The target is UPF0235 protein DIC20_05190, from unclassified Candidatus Dependentiae.

Target sequence: MFLIIDVKVMPQSGRQSFQLDKNGQLKCYLTSAPEKGKANQELIKFVAKILKIPQHHIELVSGQTTRLKKLKIFTKLTYEQFLKLVLELIIH

Starting nanobody, numbered sequentially along the chain: QVQLQQSGGGLVQAGGSLRLSCAASGRASSGLLYGWFRQAPGKEREFVGGIIVILGTTTYADSVRGRFTISRDDAKATVYLQMNSLKPEDTAVYYCATLGYPGPVNIPSNYEIWGQGTQVTVSS

This is the structural model for those sequences.
């Protein structure tokens, strides 16, 4: 089972975070410079940390050189569960 | 099987109000985004407004901002469009749609499941 996640990466931020904007775009703020796949490596590591999964369960399908990235994540999580984790929302 | 059941609508005088309902069932009840769109005769379908369920945030087209309000009843899995101060140019078939993952709220081609449409007619 896997999720396909479209995310816009915002590099050179002061901290790592996810945000879902009012237009429905999922954004990921990262601290690294935008060059040479550094943001890609940080994105994968950050997602793996949040989901508590191995990094090799996260595949960068497209967007190697652009800010709009497509990830394939091997997980049992639903989209809702994924979003609640990355957005740090409380499940009630 | 209909996953987004629309109701409400009809004929109303200019300045009047209507409330449209969009009741989700099946896979549509797990929608993360709900959008309202409208299509007048001879025109392309246009964005009216939308709601991002997990955040509760709403966004509206400029033409309806301040007059239309979107809300959701989570227990009933139903999204509402409250239309106030209606104008003849609001006359259209209104559609609700939903998407189960994040994406642009205002682009019709991104939505996976569509309601059947509800006619709204505003007479002058």
């Amino acid at each position: 089972m896997f999720l396909i996640i479209d995310v816009k990466v915002m590099p050179q931020s002061g901290r790592q975070s996810f945000q879902l904007d009012k237009n429905g775009q999922l954004k990921c703020y990262l601290t690294s410079a935008p060059e040479k796949g550094k943001a890609n490596q940080e994105l994968i590591k950050f997602v793996a940390k949040i989901l508590k999964i191995p990094q090799h369960h996260i595949e960068l399908v497209s967007g190697q050189t652009t800010r709009l990235k497509k990830l394939k994540i091997f997980t049992k999580l639903t989209y809702e569960q994924f979003l609640k984790l990355v957005l740090e929302l409380i499940i009630h | 099987q209909v996953q987004l059941q629309q109701s409400g609508g009809g004929l109303v005088q200019a300045g009047g109000s209507l409330r449209l309902s969009c009741a989700a069932s099946g896979r549509a009840s797990s929608g993360l985004l709900y959008g309202w769109f409208r299509q007048a005769p001879g025109k392309e379908r246009e964005f009216v407004g939308g709601i991002i369920v997990i955040l509760g945030t709403t966004t509206y087209a400029d033409s309806v901002r301040g007059r239309f309000t979107i809300s959701r009843d989570d227990a009933k899995a139903t999204v509402y469009l409250q239309m106030n101060s209606l104008k003849p140019e609001d006359t259209a078939v209104y559609y609700c749609a939903t998407l189960g993952y994040p994406g642009p709220v205002n682009i019709p081609s991104n939505y996976e499941i569509w309601g059947q449409g509800t006619q709204v007619t505003v007479s002058s």

All structures and effects on binding here are computed, not measured, and reflect how a structure prediction model judges the interface.

## Mutant 1: L32W

L32W, in the nanobody's CDR1, is predicted to be severely damaging. The leucine rests against E80 and L83 on a target helix, whereas with tryptophan the model cannot place the binder reliably. The large indole ring may not fit against that helix. The starting design remains the running best.

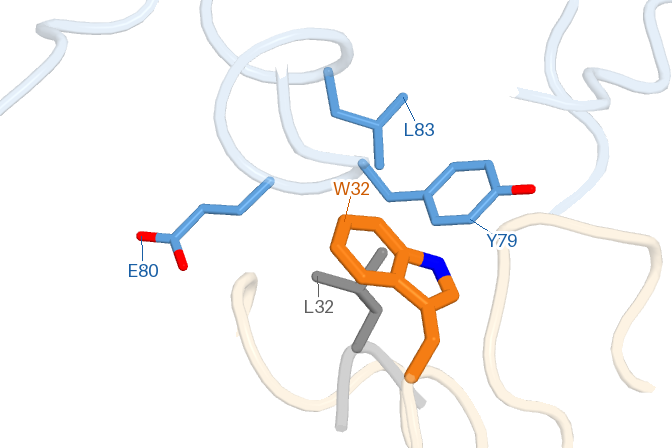
L32W near target Y79, E80 and L83, with the old side chain in gray, the new one in orange and target residues in blue. In every panel, a dashed line is a polar contact in that particular model; a bond that most other predictions lack is treated as absent in the text.

## Mutant 2: P104N/V105T

With P104N/V105T in CDR3, the modelled interaction gets weaker. P104 only grazes target N23, while V105 lies against that residue and shares a backbone hydrogen bond with it. The mutant's binding geometry is uncertain. Both replacements are more polar and one frees the backbone, so either could be responsible, and neither is kept.

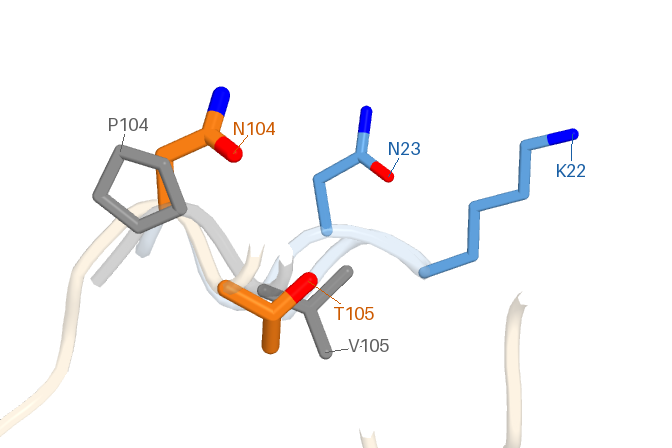
P104N and V105T beside target K22 and N23.

## Mutant 3: G103A

G103A comes out ahead in the prediction and becomes the running best. Both glycine and alanine at this CDR3 position form a backbone hydrogen bond with target G24, so the contacts don't explain the gain. Alanine restricts the backbone more, which may steady the loop.

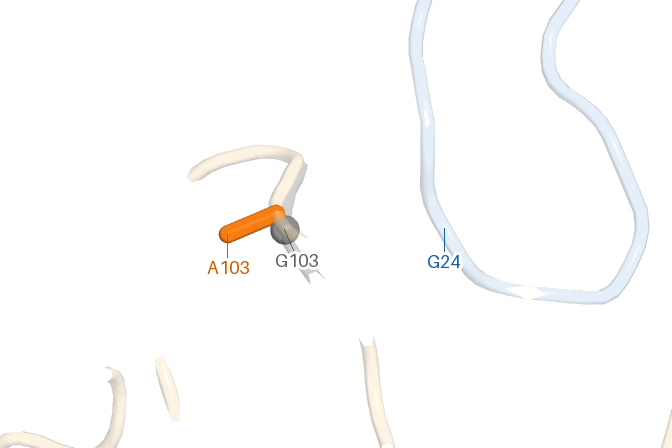
G103A next to target G24.

## Mutant 4: I52W

I52W, in CDR2, is expected to be a much weaker binder than the running best. The isoleucine touches target K22, but the tryptophan version finds no dependable docking arrangement. There is probably too little room beside this target loop for so large a ring.

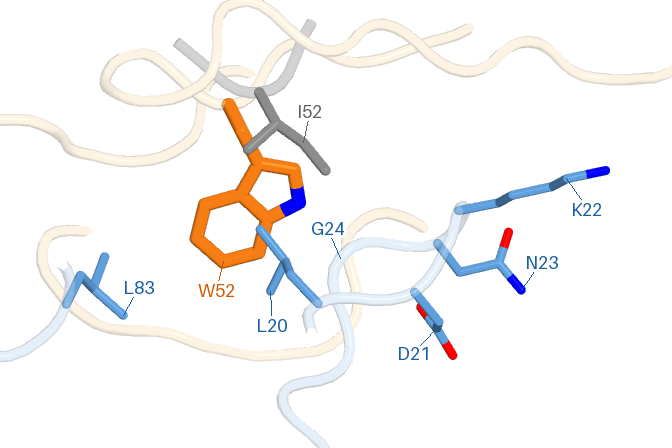
I52W with target L20 through G24, and L83.

## Mutant 5: L32G/T59N

L32G/T59N brings a large predicted loss and is dropped. Before the change, L32 covers target E80 and L83, and T59 in CDR2 hydrogen-bonds to the backbone of target K22. Afterwards the complex is poorly defined. Glycine removes a nonpolar side chain and asparagine repositions a polar group, and their effects cannot be separated.

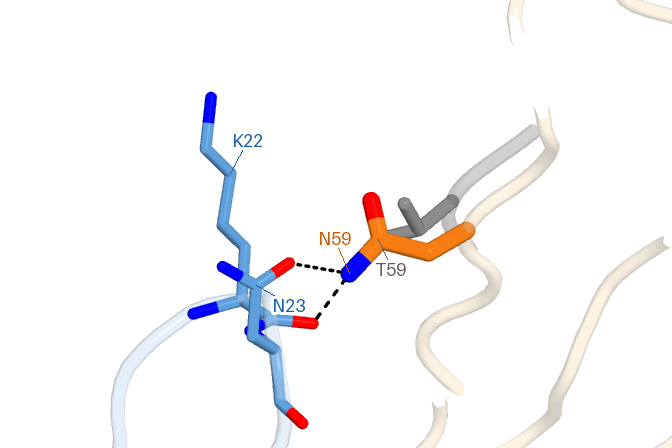
T59N near target K22 and N23.

## Mutant 6: P102N

P102N falls far behind the running best in the prediction. This CDR3 proline sits against target L83, and with asparagine the model loses any clear binding mode. Proline offers both a compact nonpolar surface and a constrained backbone, and a polar, more flexible residue plausibly gives up both advantages.

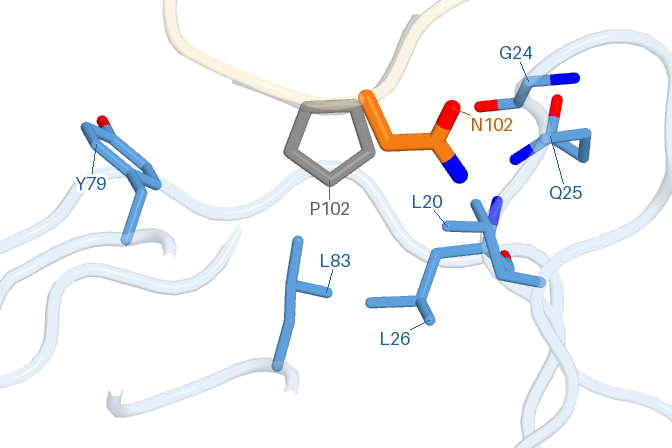
P102N laid onto the earlier design's pose, near target L20, L26, Y79 and L83.

## Mutant 7: L33R/Y101V

L33R/Y101V makes the modelled interaction much weaker, and the pair is discarded. L33 in CDR1 has no consistent target contact, while Y101 in CDR3 leans on target Y79. The mutant cannot be positioned with confidence. Valine may be too short to reach Y79, or the charged arginine may disturb the binder's own loops.

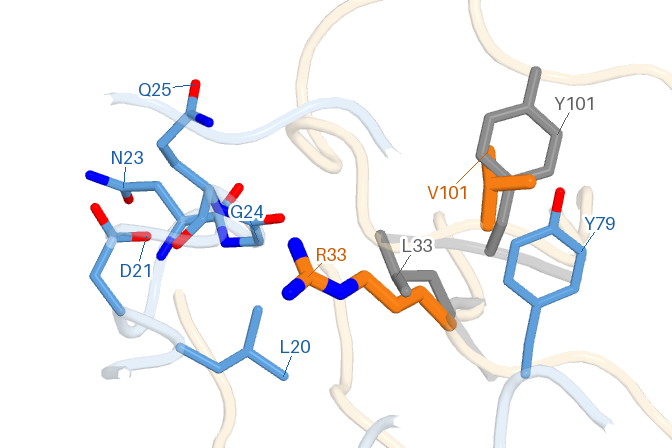
L33R and Y101V laid onto the earlier design's pose, with target L20, N23, G24 and Y79.

## Mutant 8: L32I/Y101E

L32I/Y101E is predicted to be highly damaging. The original residues both meet the same target helix, L32 at E80 and L83 and Y101 at Y79, but no trustworthy complex emerges once they change. Isoleucine branches closer to the backbone, and glutamate adds negative charge near a helix that already carries E80. Either could be unfavorable.

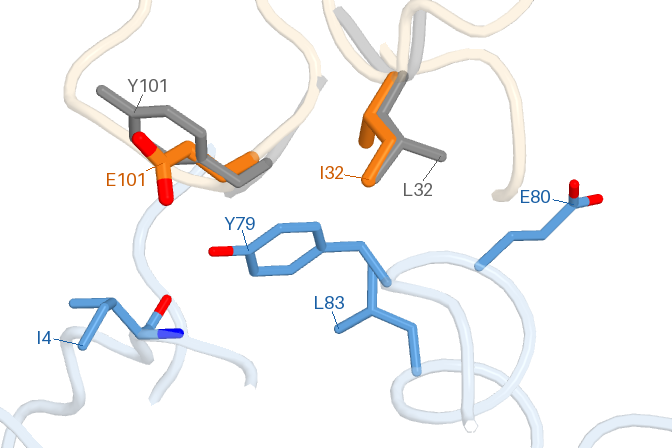
L32I and Y101E laid onto the earlier design's pose, beside target I4, Y79, E80 and L83.

## Mutant 9: P104N

On its own, P104N comes out behind the running best in the prediction. The proline just brushes target N23 and G24, yet replacing it leaves the docking unresolved, which suggests that its role is to shape CDR3. It may also have contributed to the loss in mutant 2, which tells us little about V105T itself.

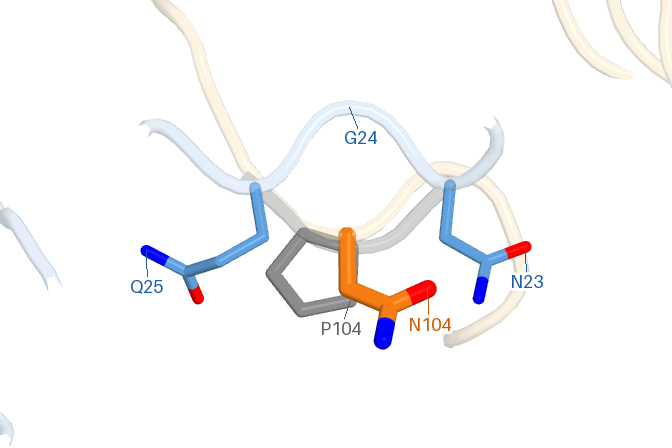
P104N alongside target N23, G24 and Q25.

## Mutant 10: I54L/V105L

I54L/V105L is a predicted gain, and both mutations join G103A in the running best. In CDR2, L54 meets target L83, K84 and L89, just as isoleucine did. L105 preserves valine's side-chain contact and backbone hydrogen bond with target N23. With the partners unchanged, a better nonpolar fit at one or both sites is a plausible explanation.

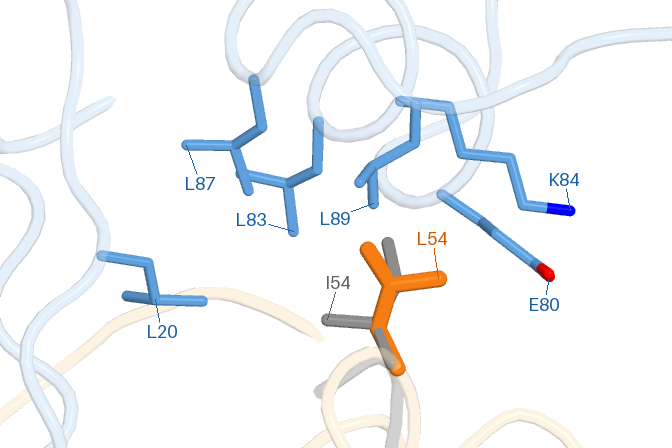
I54L among target L20, E80, L83, K84, L87 and L89.

## Mutant 11: P102F

P102F is expected to bind far more weakly than the running best. Proline's contact with target L83 gives way to an ill-defined complex. Phenylalanine is hydrophobic, so polarity alone cannot account for both this result and P102N. The position probably depends on proline's small size or its backbone constraint.

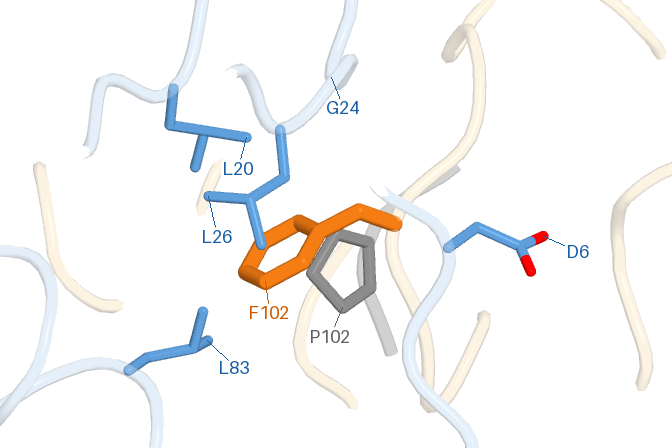
P102F near target D6, L20, G24, L26 and L83.

## Mutant 12: P102Y

For P102Y, the predicted loss is large. Where proline nestles against target L83, tyrosine leaves the model unsure how the proteins meet. Its hydroxyl offers a possible hydrogen bond, but it presumably shares phenylalanine's problems of bulk and a less constrained loop. Proline stays.

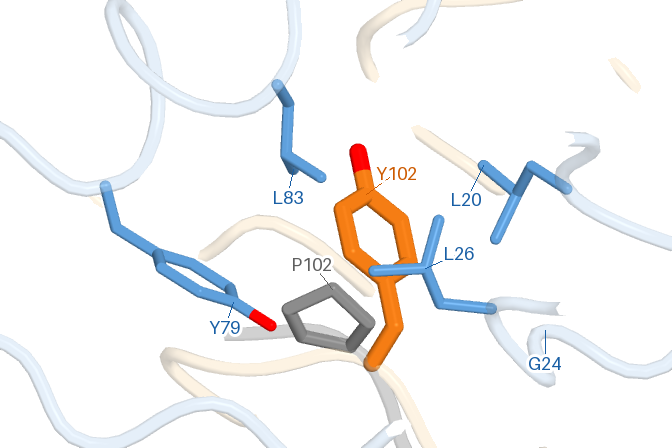
P102Y near target L20, G24, L26, Y79 and L83.

## Mutant 13: L55F/P102I

L55F/P102I lands far behind the running best in the prediction. L55 in CDR2 contacts target L20 and P102 contacts target L83, but the mutant has no reliable placement. Losing proline is a likely cause, given the single substitutions there, although the bulkier phenylalanine at 55 could also contribute.

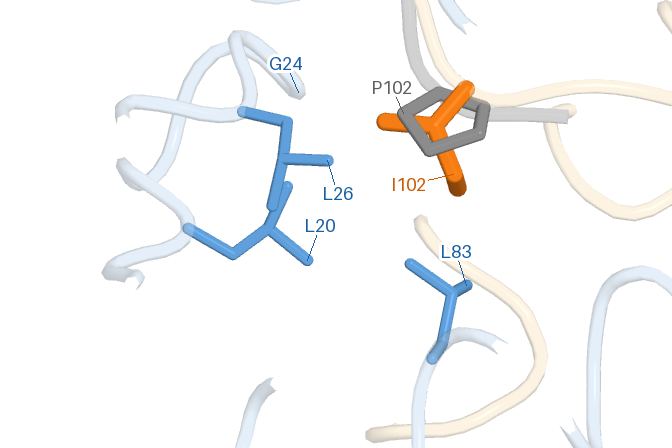
P102I with target L20, G24, L26 and L83.

## Mutant 14: I52V/Y101R

I52V/Y101R is predicted to be advantageous and becomes the running best. The smaller V52 retains isoleucine's contacts with target L20 and K22. R101 lies against target Y79 as tyrosine did, a role that suits arginine's long chain and flat, charged tip.

Elsewhere, binder T57 now touches target K22 and binder P102 reaches target L20, while binder L32 loses target E80. This suggests a small resettling of the interface, which cannot be credited to either mutation alone.

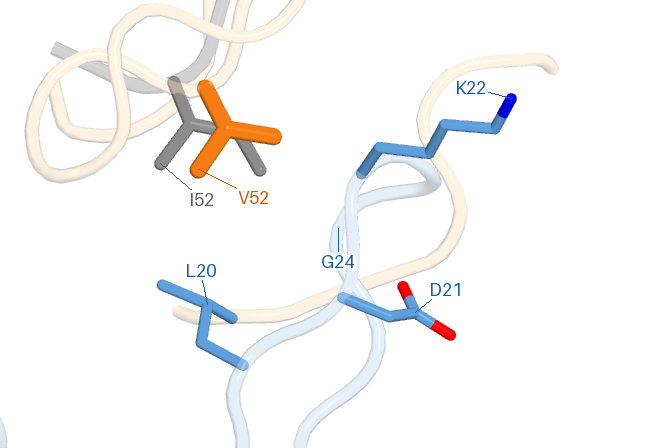
I52V beside target L20, D21, K22 and G24.

## Mutant 15: L32I/V52R

With L32I/V52R, the modelled interaction gets far weaker, and neither mutation is kept. L32 touches target L83, and V52 sits against target L20 and K22. After the swap, the binder's position is uncertain. Arginine puts bulk and positive charge beside a lysine, but L32I also appeared in mutant 8 and could share the blame.

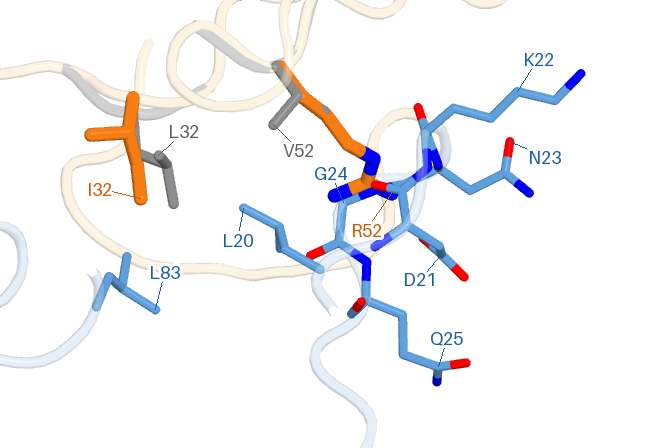
L32I and V52R laid onto the earlier design's pose, with target L20 through Q25, and L83.

## Mutant 16: A103Y/L105Q

A103Y/L105Q is expected to be a much weaker binder than the running best. A103 and L105 make the backbone hydrogen bonds to target G24 and N23, respectively, and the mutant yields no convincing complex. Tyrosine may crowd this close backbone approach, or glutamine may be a poor substitute for leucine's nonpolar surface against N23.

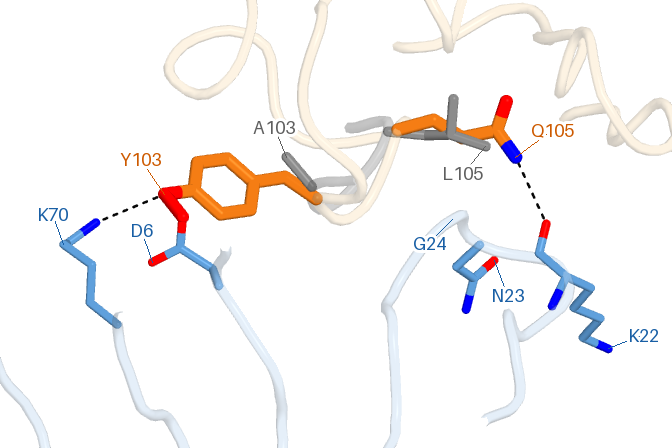
A103Y and L105Q with target D6, K22, N23, G24 and K70.

## Mutant 17: T59D/A103S

T59D/A103S is a predicted loss, so the running best stands. T59 hydrogen-bonds to target N23 and the backbone of target K22, whereas D59 merely rests against N23. Aspartate's side chain normally cannot donate a hydrogen bond as threonine's can. S103 loses the backbone bond to target G24 and only skims N23, G24 and Q25.

Binder P102 also shifts from target L20 and L26 toward I5 and Y79, and binder V52 leaves target K22. Either mutation could cause this apparent slip.

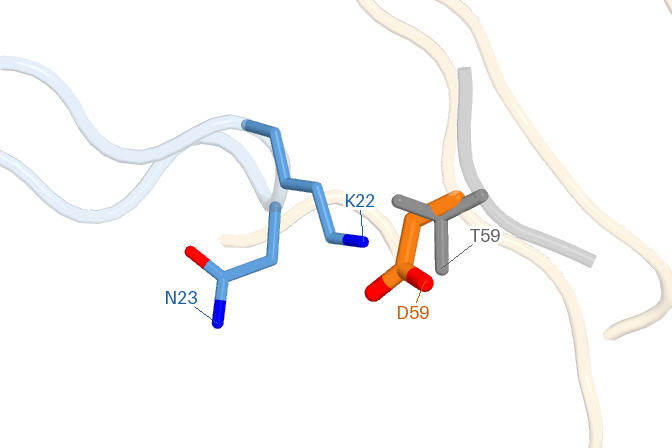
T59D next to target K22 and N23.

## Mutant 18: L55M/G100F

L55M/G100F makes the modelled interaction stronger, and both mutations are carried forward. M55 keeps leucine's contact with target L20, while F100 in CDR3, like the glycine before it, scarcely meets target Y79. Binder L33 gains a contact with target G24, and binder T59 loses its hydrogen bond to the K22 backbone.

These contacts don't clearly explain the gain. Flexible methionine may fit L20 better, or phenylalanine may support the binder's loops.

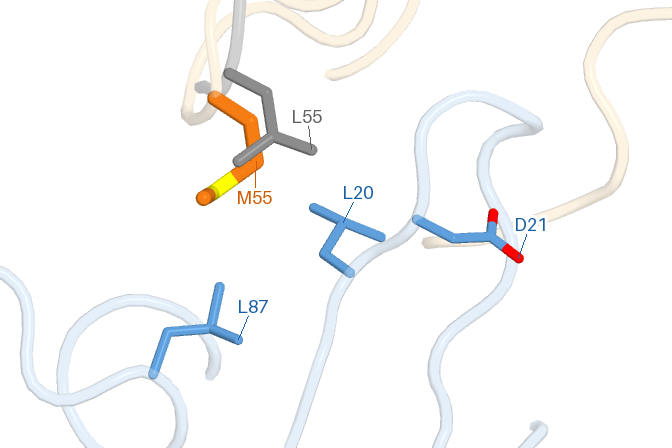
L55M near target L20, D21 and L87.

## The overall best design

Mutant 18 is the overall best, carrying I52V/I54L/L55M/G100F/Y101R/G103A/V105L. It is predicted to be a much stronger binder than the starting design, and its interface is modelled with confidence.

Final sequence: QVQLQQSGGGLVQAGGSLRLSCAASGRASSGLLYGWFRQAPGKEREFVGGIVVLMGTTTYADSVRGRFTISRDDAKATVYLQMNSLKPEDTAVYYCATLFRPAPLNIPSNYEIWGQGTQVTVSS

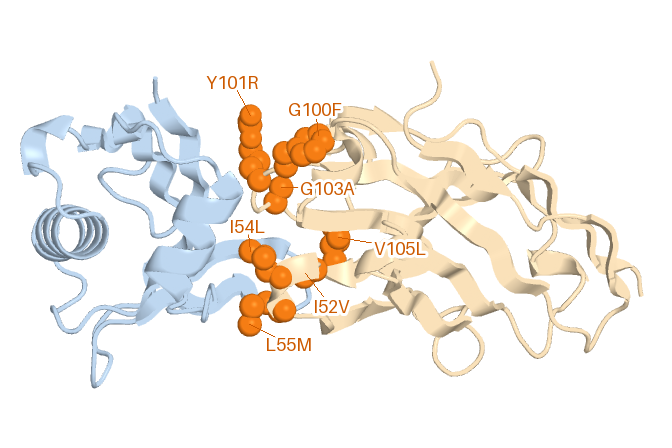
The whole final complex, with the target in pale blue, the binder in pale orange and side chains that differ from the start as orange spheres.

## What this target wants from a binder

The predictions favor a binder that spans two target regions: the strands and loop from L20 to L26, and the helix bearing Y79, L83 and K84. Binder P102 bridges them, touching L20, L26 and L83, and every design that replaces it falls far behind. Binder A103 and L105 hydrogen-bond to the backbone of target G24 and N23, while P104, beside target Q25, probably holds that stretch in shape. The favored pattern is both prolines, alanine at 103 and a nonpolar residue at 105.

In CDR2, the predictions favor moderately sized nonpolar side chains: V52 against target L20 and K22, L54 against L83 and K84, and M55 against L20. Binder T57 and L33 add contacts with target K22 and G24. At 101, tyrosine or arginine can lie against target Y79. Apart from G103A, the retained mutations arrived in pairs, so their individual value is unknown.

The clearest changes to avoid, by these predictions, are tryptophan at binder positions 32 or 52 and replacing either CDR3 proline. Leucine remains the safest choice at 32, even though it is not among the final contacts. Arginine at 52, valine or glutamate at 101, tyrosine or serine at 103, polar residues at 105 and substitutions at 59 also deserve caution, although each was tested only alongside another mutation.